# Designing a minibinder for a Chryseobacterium DUF4268 protein

The target is a DUF4268 domain-containing protein from Chryseobacterium, possibly just one domain of it.

Target sequence: MMNINPYRLFYTFTKIEKMDSAFYLNEFRLAAGEIPKEKLDKDHLNLSIDTVLESVALKMYKSEWYGDAELPKEASGRIFFSIWVNEKTIEEGRIYYNIHALKLRELKRYKIASKDFAKNFRNEFLKHQKEWPNVSVNFGPLTLMEGWIELKNDFIQEDVYNLAQKFLKINSIIDKVLEKYKKQ

Starting binder: MTEMEETDRAYEAFIKAKERFIKYYEKIKKSGKGSPPELKELKKLQKDLAWALEVFKDYLEELKD

The site on the target includes a strand and loop from Asp50 to Glu54, Phe80 and His100 on strands, Glu74, Ser114 and Lys115 in helices, and loops bearing Leu102, Lys103 and Asn138 to Thr143. The 65-residue binder meets it with two helices. All structures and outcomes here are computed, and none has been confirmed by experiment.

Each mutant is built on the incumbent, the best design so far, and compared with it. Substitutions are always in the binder, and target residues are marked as such. Both chains have a Glu54.

## The face of helix 2

Q: Lys44 rests on target Thr51 and hydrogen-bonds to its backbone. Binder Glu54 packs against target Glu74, Ala75 and Lys103, forming a salt bridge with the last. What's the verdict on K44V+E54T?

A: Unfavourable, with weaker predicted binding. Val44 makes no steady contact, Thr54 only packs on target Lys103, and Ala50 and Trp51 lose target Glu74. The shorter side chains probably lack the reach and charge for the original polar contacts.

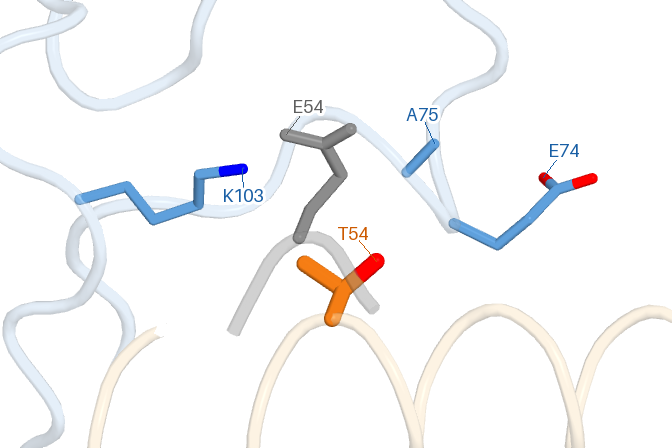
E54T beside target Glu74, Ala75 and Lys103, with the old side chain gray, the new one orange and target residues blue. These views use one predicted model apiece and draw its polar contacts as dashes; only those that persist from model to model count as bonds in the text.

Q: Trp51 lies against target Leu53, Glu74, Arg78, Phe80 and Leu102. Glu62 hydrogen-bonds to target Ser114 and packs on target Pro141 and Leu142. How does W51F+E62Y affect binding strength?

A: Predicted strength decreases. Phe51 gains target Val52 but loses target Glu74 and Phe80, while Tyr62 keeps only target Pro141. The smaller ring may cover this patch less well, though either substitution could be responsible.

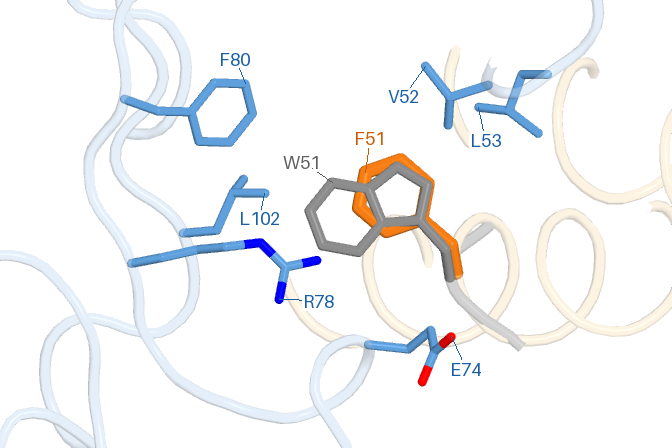
W51F among target Val52, Leu53, Glu74, Arg78, Phe80 and Leu102.

Q: Ala17, in helix 1, grazes target Leu53, whose backbone hydrogen-bonds to Asp48. Lys44 holds target Thr51, and Trp51 covers its largely hydrophobic patch. Would A17Y+K44Q+D48Y+W51K make the binder better?

A: Probably not; it looks far worse, and no reliable pose emerges. A charge in place of the tryptophan and bulky rings near target Leu53 are both plausible causes.

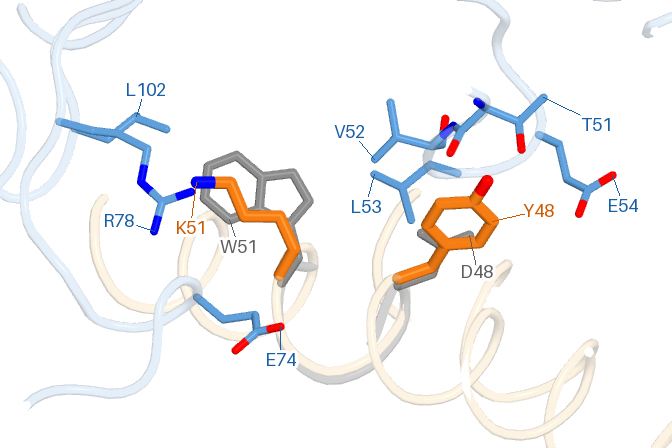
W51K and D48Y laid onto the incumbent's pose, near target Val52, Leu53, Glu74 and Leu102.

Q: Asp48 and Asp58 hydrogen-bond to the backbones of target Leu53 and Lys103, respectively. Binder Glu54 pairs with that lysine, and Tyr59 touches target Leu142 and Thr143. Would I be glad or sorry to order D48E+E54V+D58E+Y59R?

A: Probably sorry: predicted binding gets much worse, and the binder cannot be placed with confidence. Even aspartate to glutamate adds length, which may upset a backbone hydrogen bond, but the substitutions cannot be judged separately.

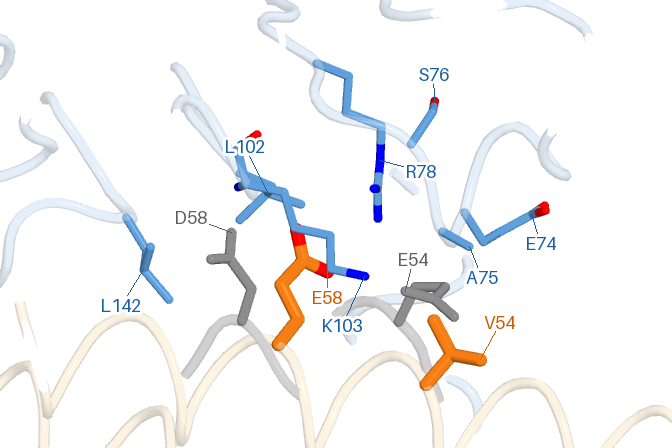
D58E and E54V near target Glu74, Ala75, Leu102, Lys103 and Leu142.

Q: Asp48 grips target Leu53 while sitting close to the like-charged target Glu54. Binder Glu54 pairs with target Lys103. What happens to binding with D48R+E54D?

A: It probably deteriorates sharply, leaving the pose uncertain. Arginine might relieve the repulsion, but it cannot accept a hydrogen bond as aspartate does. The shorter acid at 54 may also contribute.

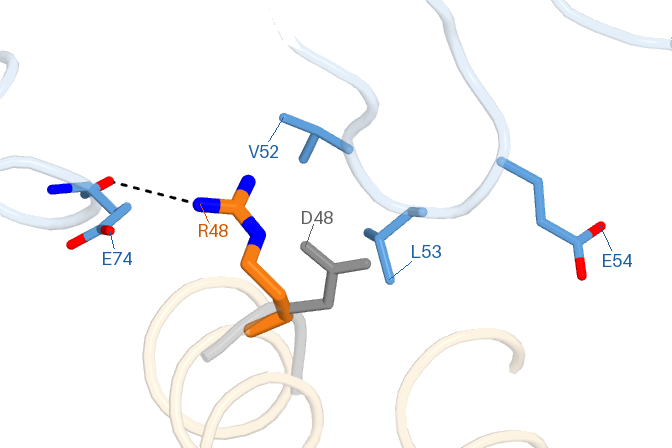
D48R near target Val52, Leu53, Glu54 and Glu74.

## The rim of the interface

Q: Glu41, in helix 2, has no steady contact with the target. What's the verdict on E41R?

A: Favourable: predicted binding improves, and this mutant becomes the incumbent. Arg41 only brushes target Glu54, so the likely benefit is electrostatic. A positive charge replaces a negative one near an acid that already has binder Asp48 beside it.

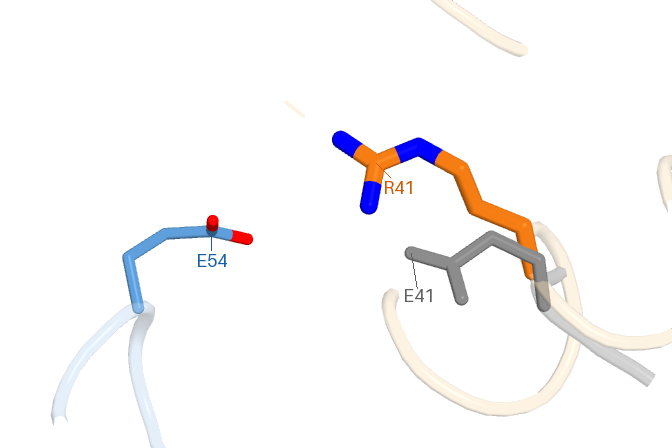
E41R beside target Glu54.

Q: Glu3, in helix 1, forms a salt bridge with target Lys115, and Arg41 brushes target Glu54. What is the impact of E3K+R41E?

A: Predicted binding strength decreases. Neither new residue keeps a steady contact, Asp48 loses target Val52, and Glu62 loses its hydrogen bond to target Ser114. The mutant undoes the previous gain, and each new charge may be repelled by a like charge on the target.

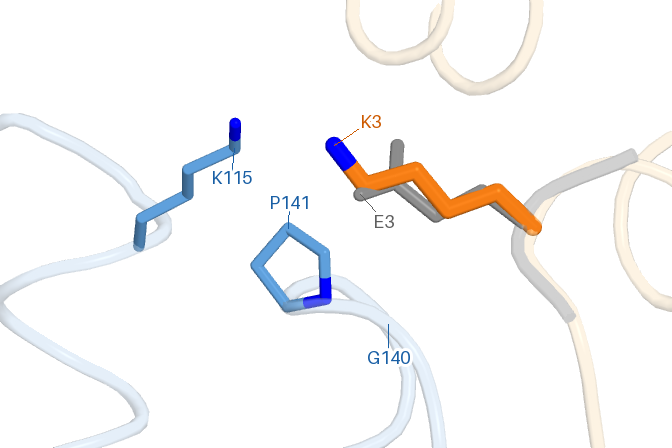
E3K near target Lys115, Gly140 and Pro141.

Q: Arg9, in helix 1, makes only glancing contact with target Glu146. Would R9F make the binder better?

A: Probably not; it looks about the same, and the incumbent stays. Phe9 finds no steady partner, suggesting that this position contributes little.

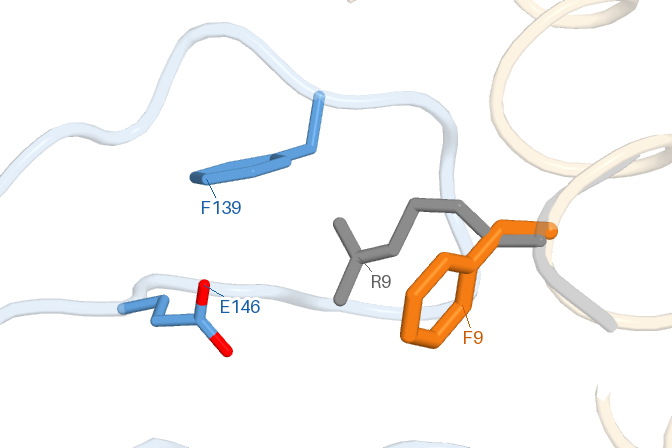
R9F near target Phe139 and Glu146.

Q: Ala13, in helix 1, has no steady contact, and the terminal Asp65 just reaches target Lys115. Would I be glad or sorry to order A13I+D65K?

A: Probably glad: predicted binding improves, and both substitutions join Arg41 in the incumbent. Ile13 packs on target Leu53, Lys65 still only grazes target Lys115, and Glu62 loses a salt bridge with target Arg105. Added hydrophobic packing is a reasonable explanation, although A13I is never tested alone.

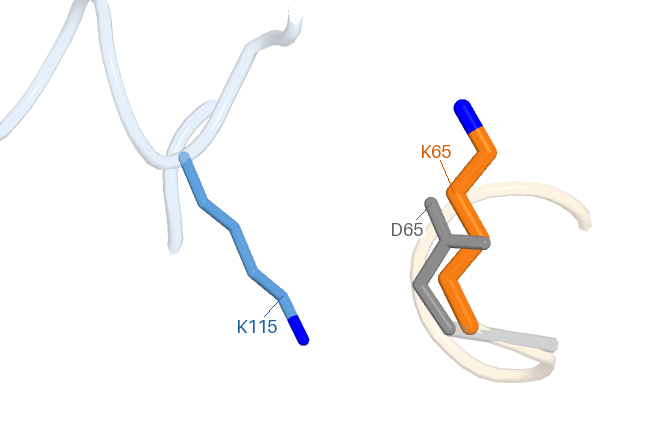
D65K beside target Lys115.

## Polar contacts along both helices

Q: Glu3 pairs with target Lys115, and Tyr59 packs on target Leu142 and hydrogen-bonds to target Thr143. Ala17 and Glu61 lightly touch target Leu53 and Arg105, respectively. What happens to binding with E3R+A17R+Y59L+E61Q?

A: It probably deteriorates greatly, and no dependable pose is found. Leucine lacks tyrosine's hydroxyl, while the arginines may put charge near a target lysine and a hydrophobic surface.

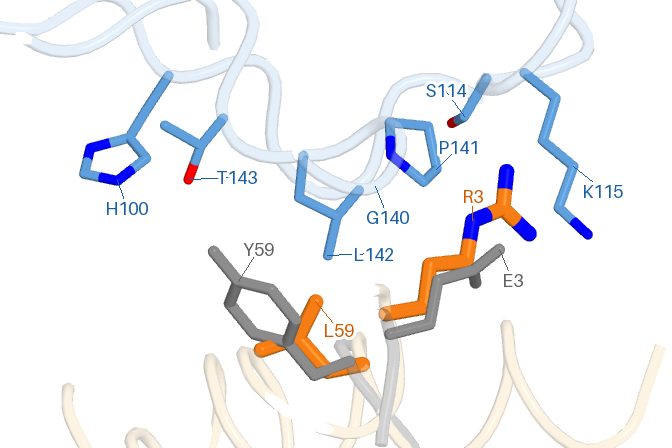
E3R and Y59L laid onto the incumbent's pose, near target Lys115, Gly140, Leu142 and Thr143.

Q: Glu3 and binder Glu54 pair with target Lys115 and Lys103, respectively. Asp48 holds target Val52 and Leu53, and Glu61 skims target Arg105. What's the verdict on E3K+D48E+E54D+E61D?

A: Very unfavourable, with much weaker predicted binding. Glu48 keeps its packing and hydrogen bond, and Asp61 still skims target Arg105. Asp54 keeps its salt bridge but leaves target Glu74 and Ala75, while Lys3 loses contact. Elsewhere, Arg41 loses a salt bridge to target Glu54 as Arg20 gains one, and Lys47 pairs with target Glu74. These shifts do not readily explain so large a drop.

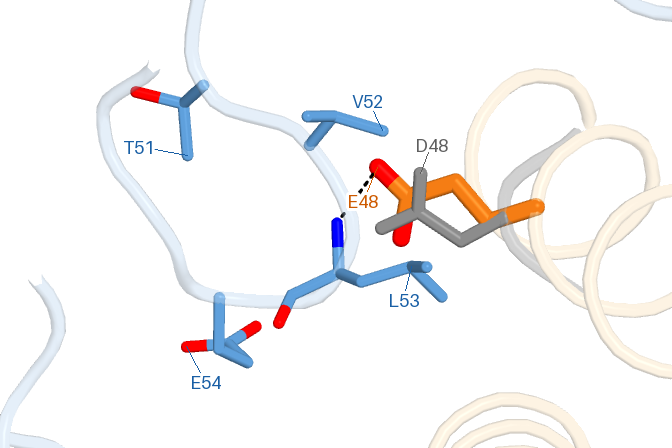
D48E beside target Thr51, Val52, Leu53 and Glu54.

Q: Asp58 hydrogen-bonds to the backbone of target Lys103 and pairs with target Arg105. Glu62 hydrogen-bonds to target Ser114, and both acids pack on target Leu142. How does D58H+E62L affect binding strength?

A: Predicted strength decreases steeply, with no trustworthy pose. Removing both acids probably costs hydrogen bonds and charge complementarity along this basic stretch of the target.

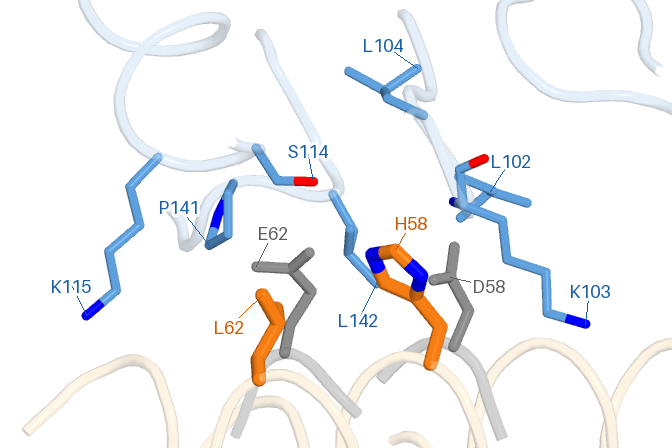
D58H and E62L near target Lys103, Ser114, Lys115, Pro141 and Leu142.

Q: Lys57, in helix 2, has no lasting target contact. Would K57E make the binder better?

A: Probably not; it looks level, so the incumbent stands. Glu57 scarcely reaches target Lys103. Lys47 gains a salt bridge with target Glu74, while Trp51 trades target Leu53 and Glu74 for Ala75. The charge reversal seems too peripheral to help.

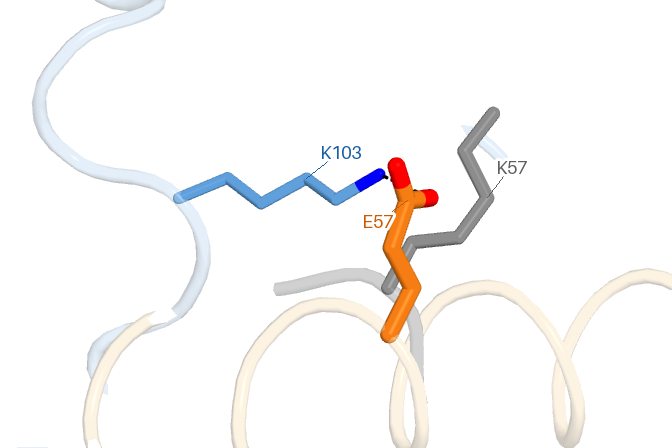
K57E beside target Lys103.

Q: Glu3, Arg41 and binder Glu54 form salt bridges with target Lys115, Glu54 and Lys103, respectively, and Lys44 holds target Thr51. Would I be glad or sorry to order E3K+R41E+K44M+E54D?

A: Probably sorry: predicted binding gets far worse, and the pose is unresolved. The charge reversals are those that fared poorly together earlier. Methionine's inability to donate a side-chain hydrogen bond, or the shorter acid at 54, may deepen the loss.

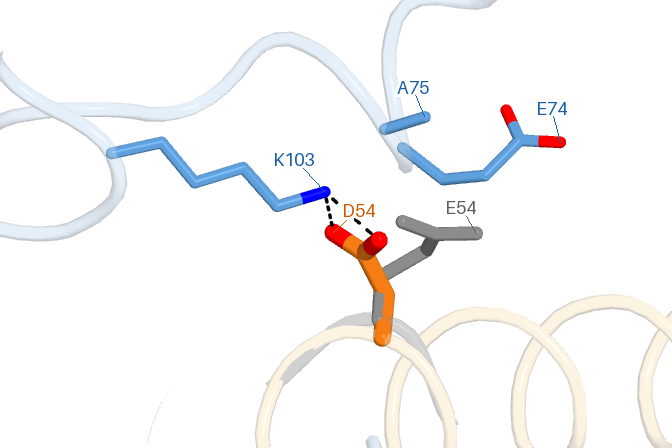
E54D near target Glu74, Ala75 and Lys103.

## Helix 1 and the loop at target Gly140

Q: Glu3 pairs with target Lys115 and packs on target Gly140. Arg9, Lys16 and Tyr25, also in helix 1, have no steady contacts. What happens to binding with E3Q+R9Q+K16A+Y25L?

A: It probably improves, and the incumbent takes on all four substitutions. Gln3 gives up the salt bridge but packs on target Gly140 and Pro141, while the other three remain out of contact. Arg20 gains a salt bridge with target Glu54, and Glu62 loses its hydrogen bond to target Ser114. The source of the gain is unclear, but the bridge to target Lys115 appears dispensable.

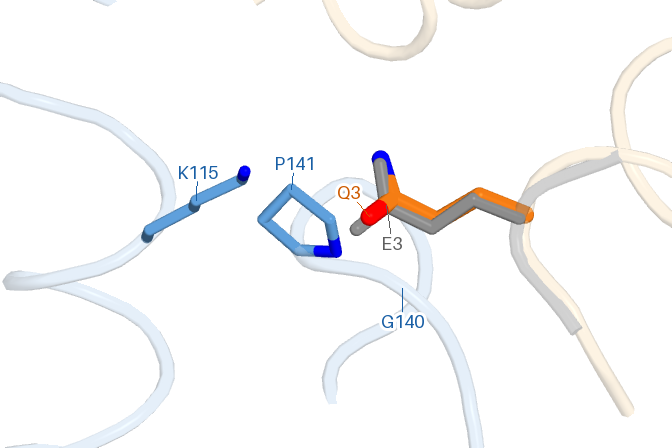
E3Q near target Lys115, Gly140 and Pro141.

Q: Glu6 packs on target Phe139 and hydrogen-bonds to the backbone of target Gly140. Tyr59 meets the same loop at target Leu142 and Thr143. What's the verdict on E6R+Y59E?

A: Strongly unfavourable, with far weaker predicted binding and no convincing pose. Arg6 cannot accept a backbone hydrogen bond, and Glu59 has no ring to lay on the leucine, so the loop may be released from both sides.

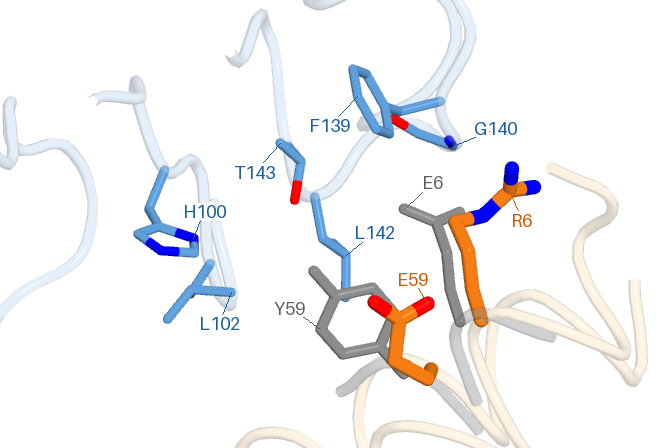
E6R and Y59E near target Phe139, Gly140, Leu142 and Thr143.

## Helix 2 around target Leu53

Q: Lys44 and Asp48 hydrogen-bond to the backbones of target Thr51 and Leu53, respectively. Val55 grazes target Leu102, and Lys65 grazes target Lys115. What is the impact of K44I+D48T+V55L+K65Q?

A: Predicted binding strength falls heavily, and the binder's placement becomes uncertain. Isoleucine and threonine may fail to reproduce the backbone hydrogen bonds, and both are less suited to a helix.

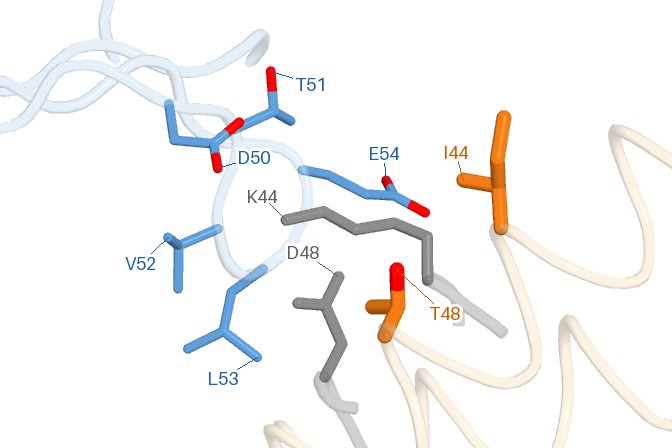
D48T and K44I along target Asp50, Thr51, Val52, Leu53 and Glu54.

Q: Leu45 and Lys47 lightly touch target Glu54 and Glu74, respectively. Trp51 packs on target Leu53, Phe80 and Leu102, and Asp58 holds target Lys103 and Leu142. Would L45A+K47D+W51F+D58L make the binder better?

A: Probably not; it looks much worse. Ala45 and Asp47 make no steady contact, and Phe51 touches only target Val52 and Leu53. Leu58 packs on target Leu102 and Lys103 without the hydrogen bond, and Arg41 loses its salt bridge. Phenylalanine again misses target Phe80, hinting that tryptophan's size matters.

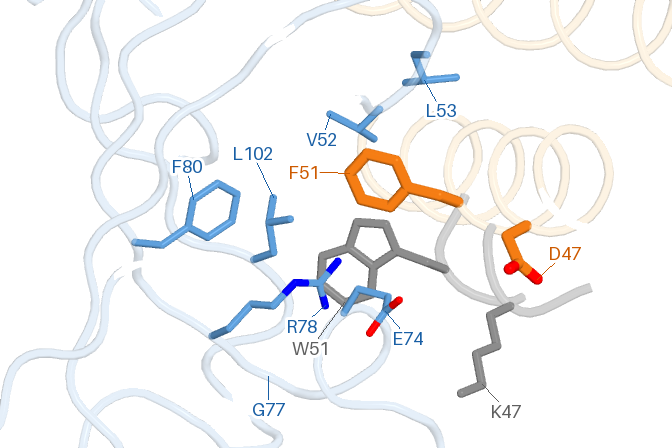
W51F and K47D near target Val52, Leu53, Glu74, Phe80 and Leu102.

## What this target wants

The best design carries E3Q+R9Q+A13I+K16A+Y25L+E41R+D65K. Its modelled interface is confident, and it is predicted to bind far better than the starting design.

Final binder: MTQMEETDQAYEIFIAAKERFIKYLEKIKKSGKGSPPELKRLKKLQKDLAWALEVFKDYLEELKK

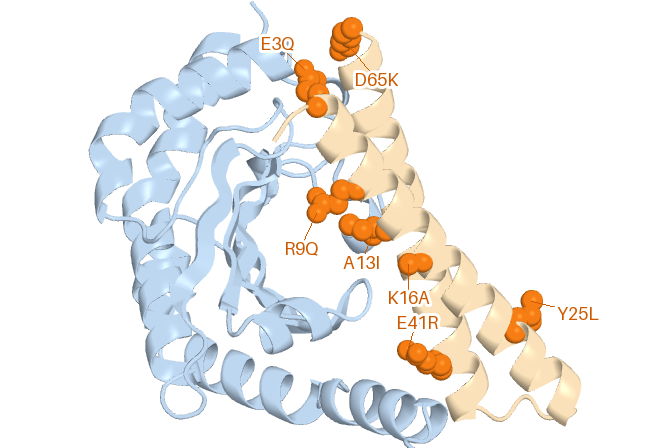
The final complex, with the target pale blue, the binder pale orange and side chains that differ from the start as orange spheres.

The predictions favor keeping the contact face of helix 2. That means a large aromatic, Trp51, over target Leu53, Phe80 and Leu102, and a long hydrogen-bond donor, Lys44, at target Thr51. Short acids at 48 and 58 engage the target backbone, and binder Glu54 pairs with target Lys103. Tyr59 supplies a ring and hydroxyl to target Leu142 and Thr143, with Glu6 and Glu62 meeting the same loop. These positions are only ever changed in combination, so their individual importance is inferred.

Around that core, the predictions favor positive charge near target Glu54, most clearly Arg41, the only gain isolated by a single substitution. They also support, less directly, a hydrophobic Ile13 against target Leu53 and a neutral Gln3. Positions 9 and 57 appear tolerant. They argue against lysine or arginine at 3, an acid at 41, a smaller side chain at 51 or 54, and replacing the residues that hydrogen-bond to the target's backbone.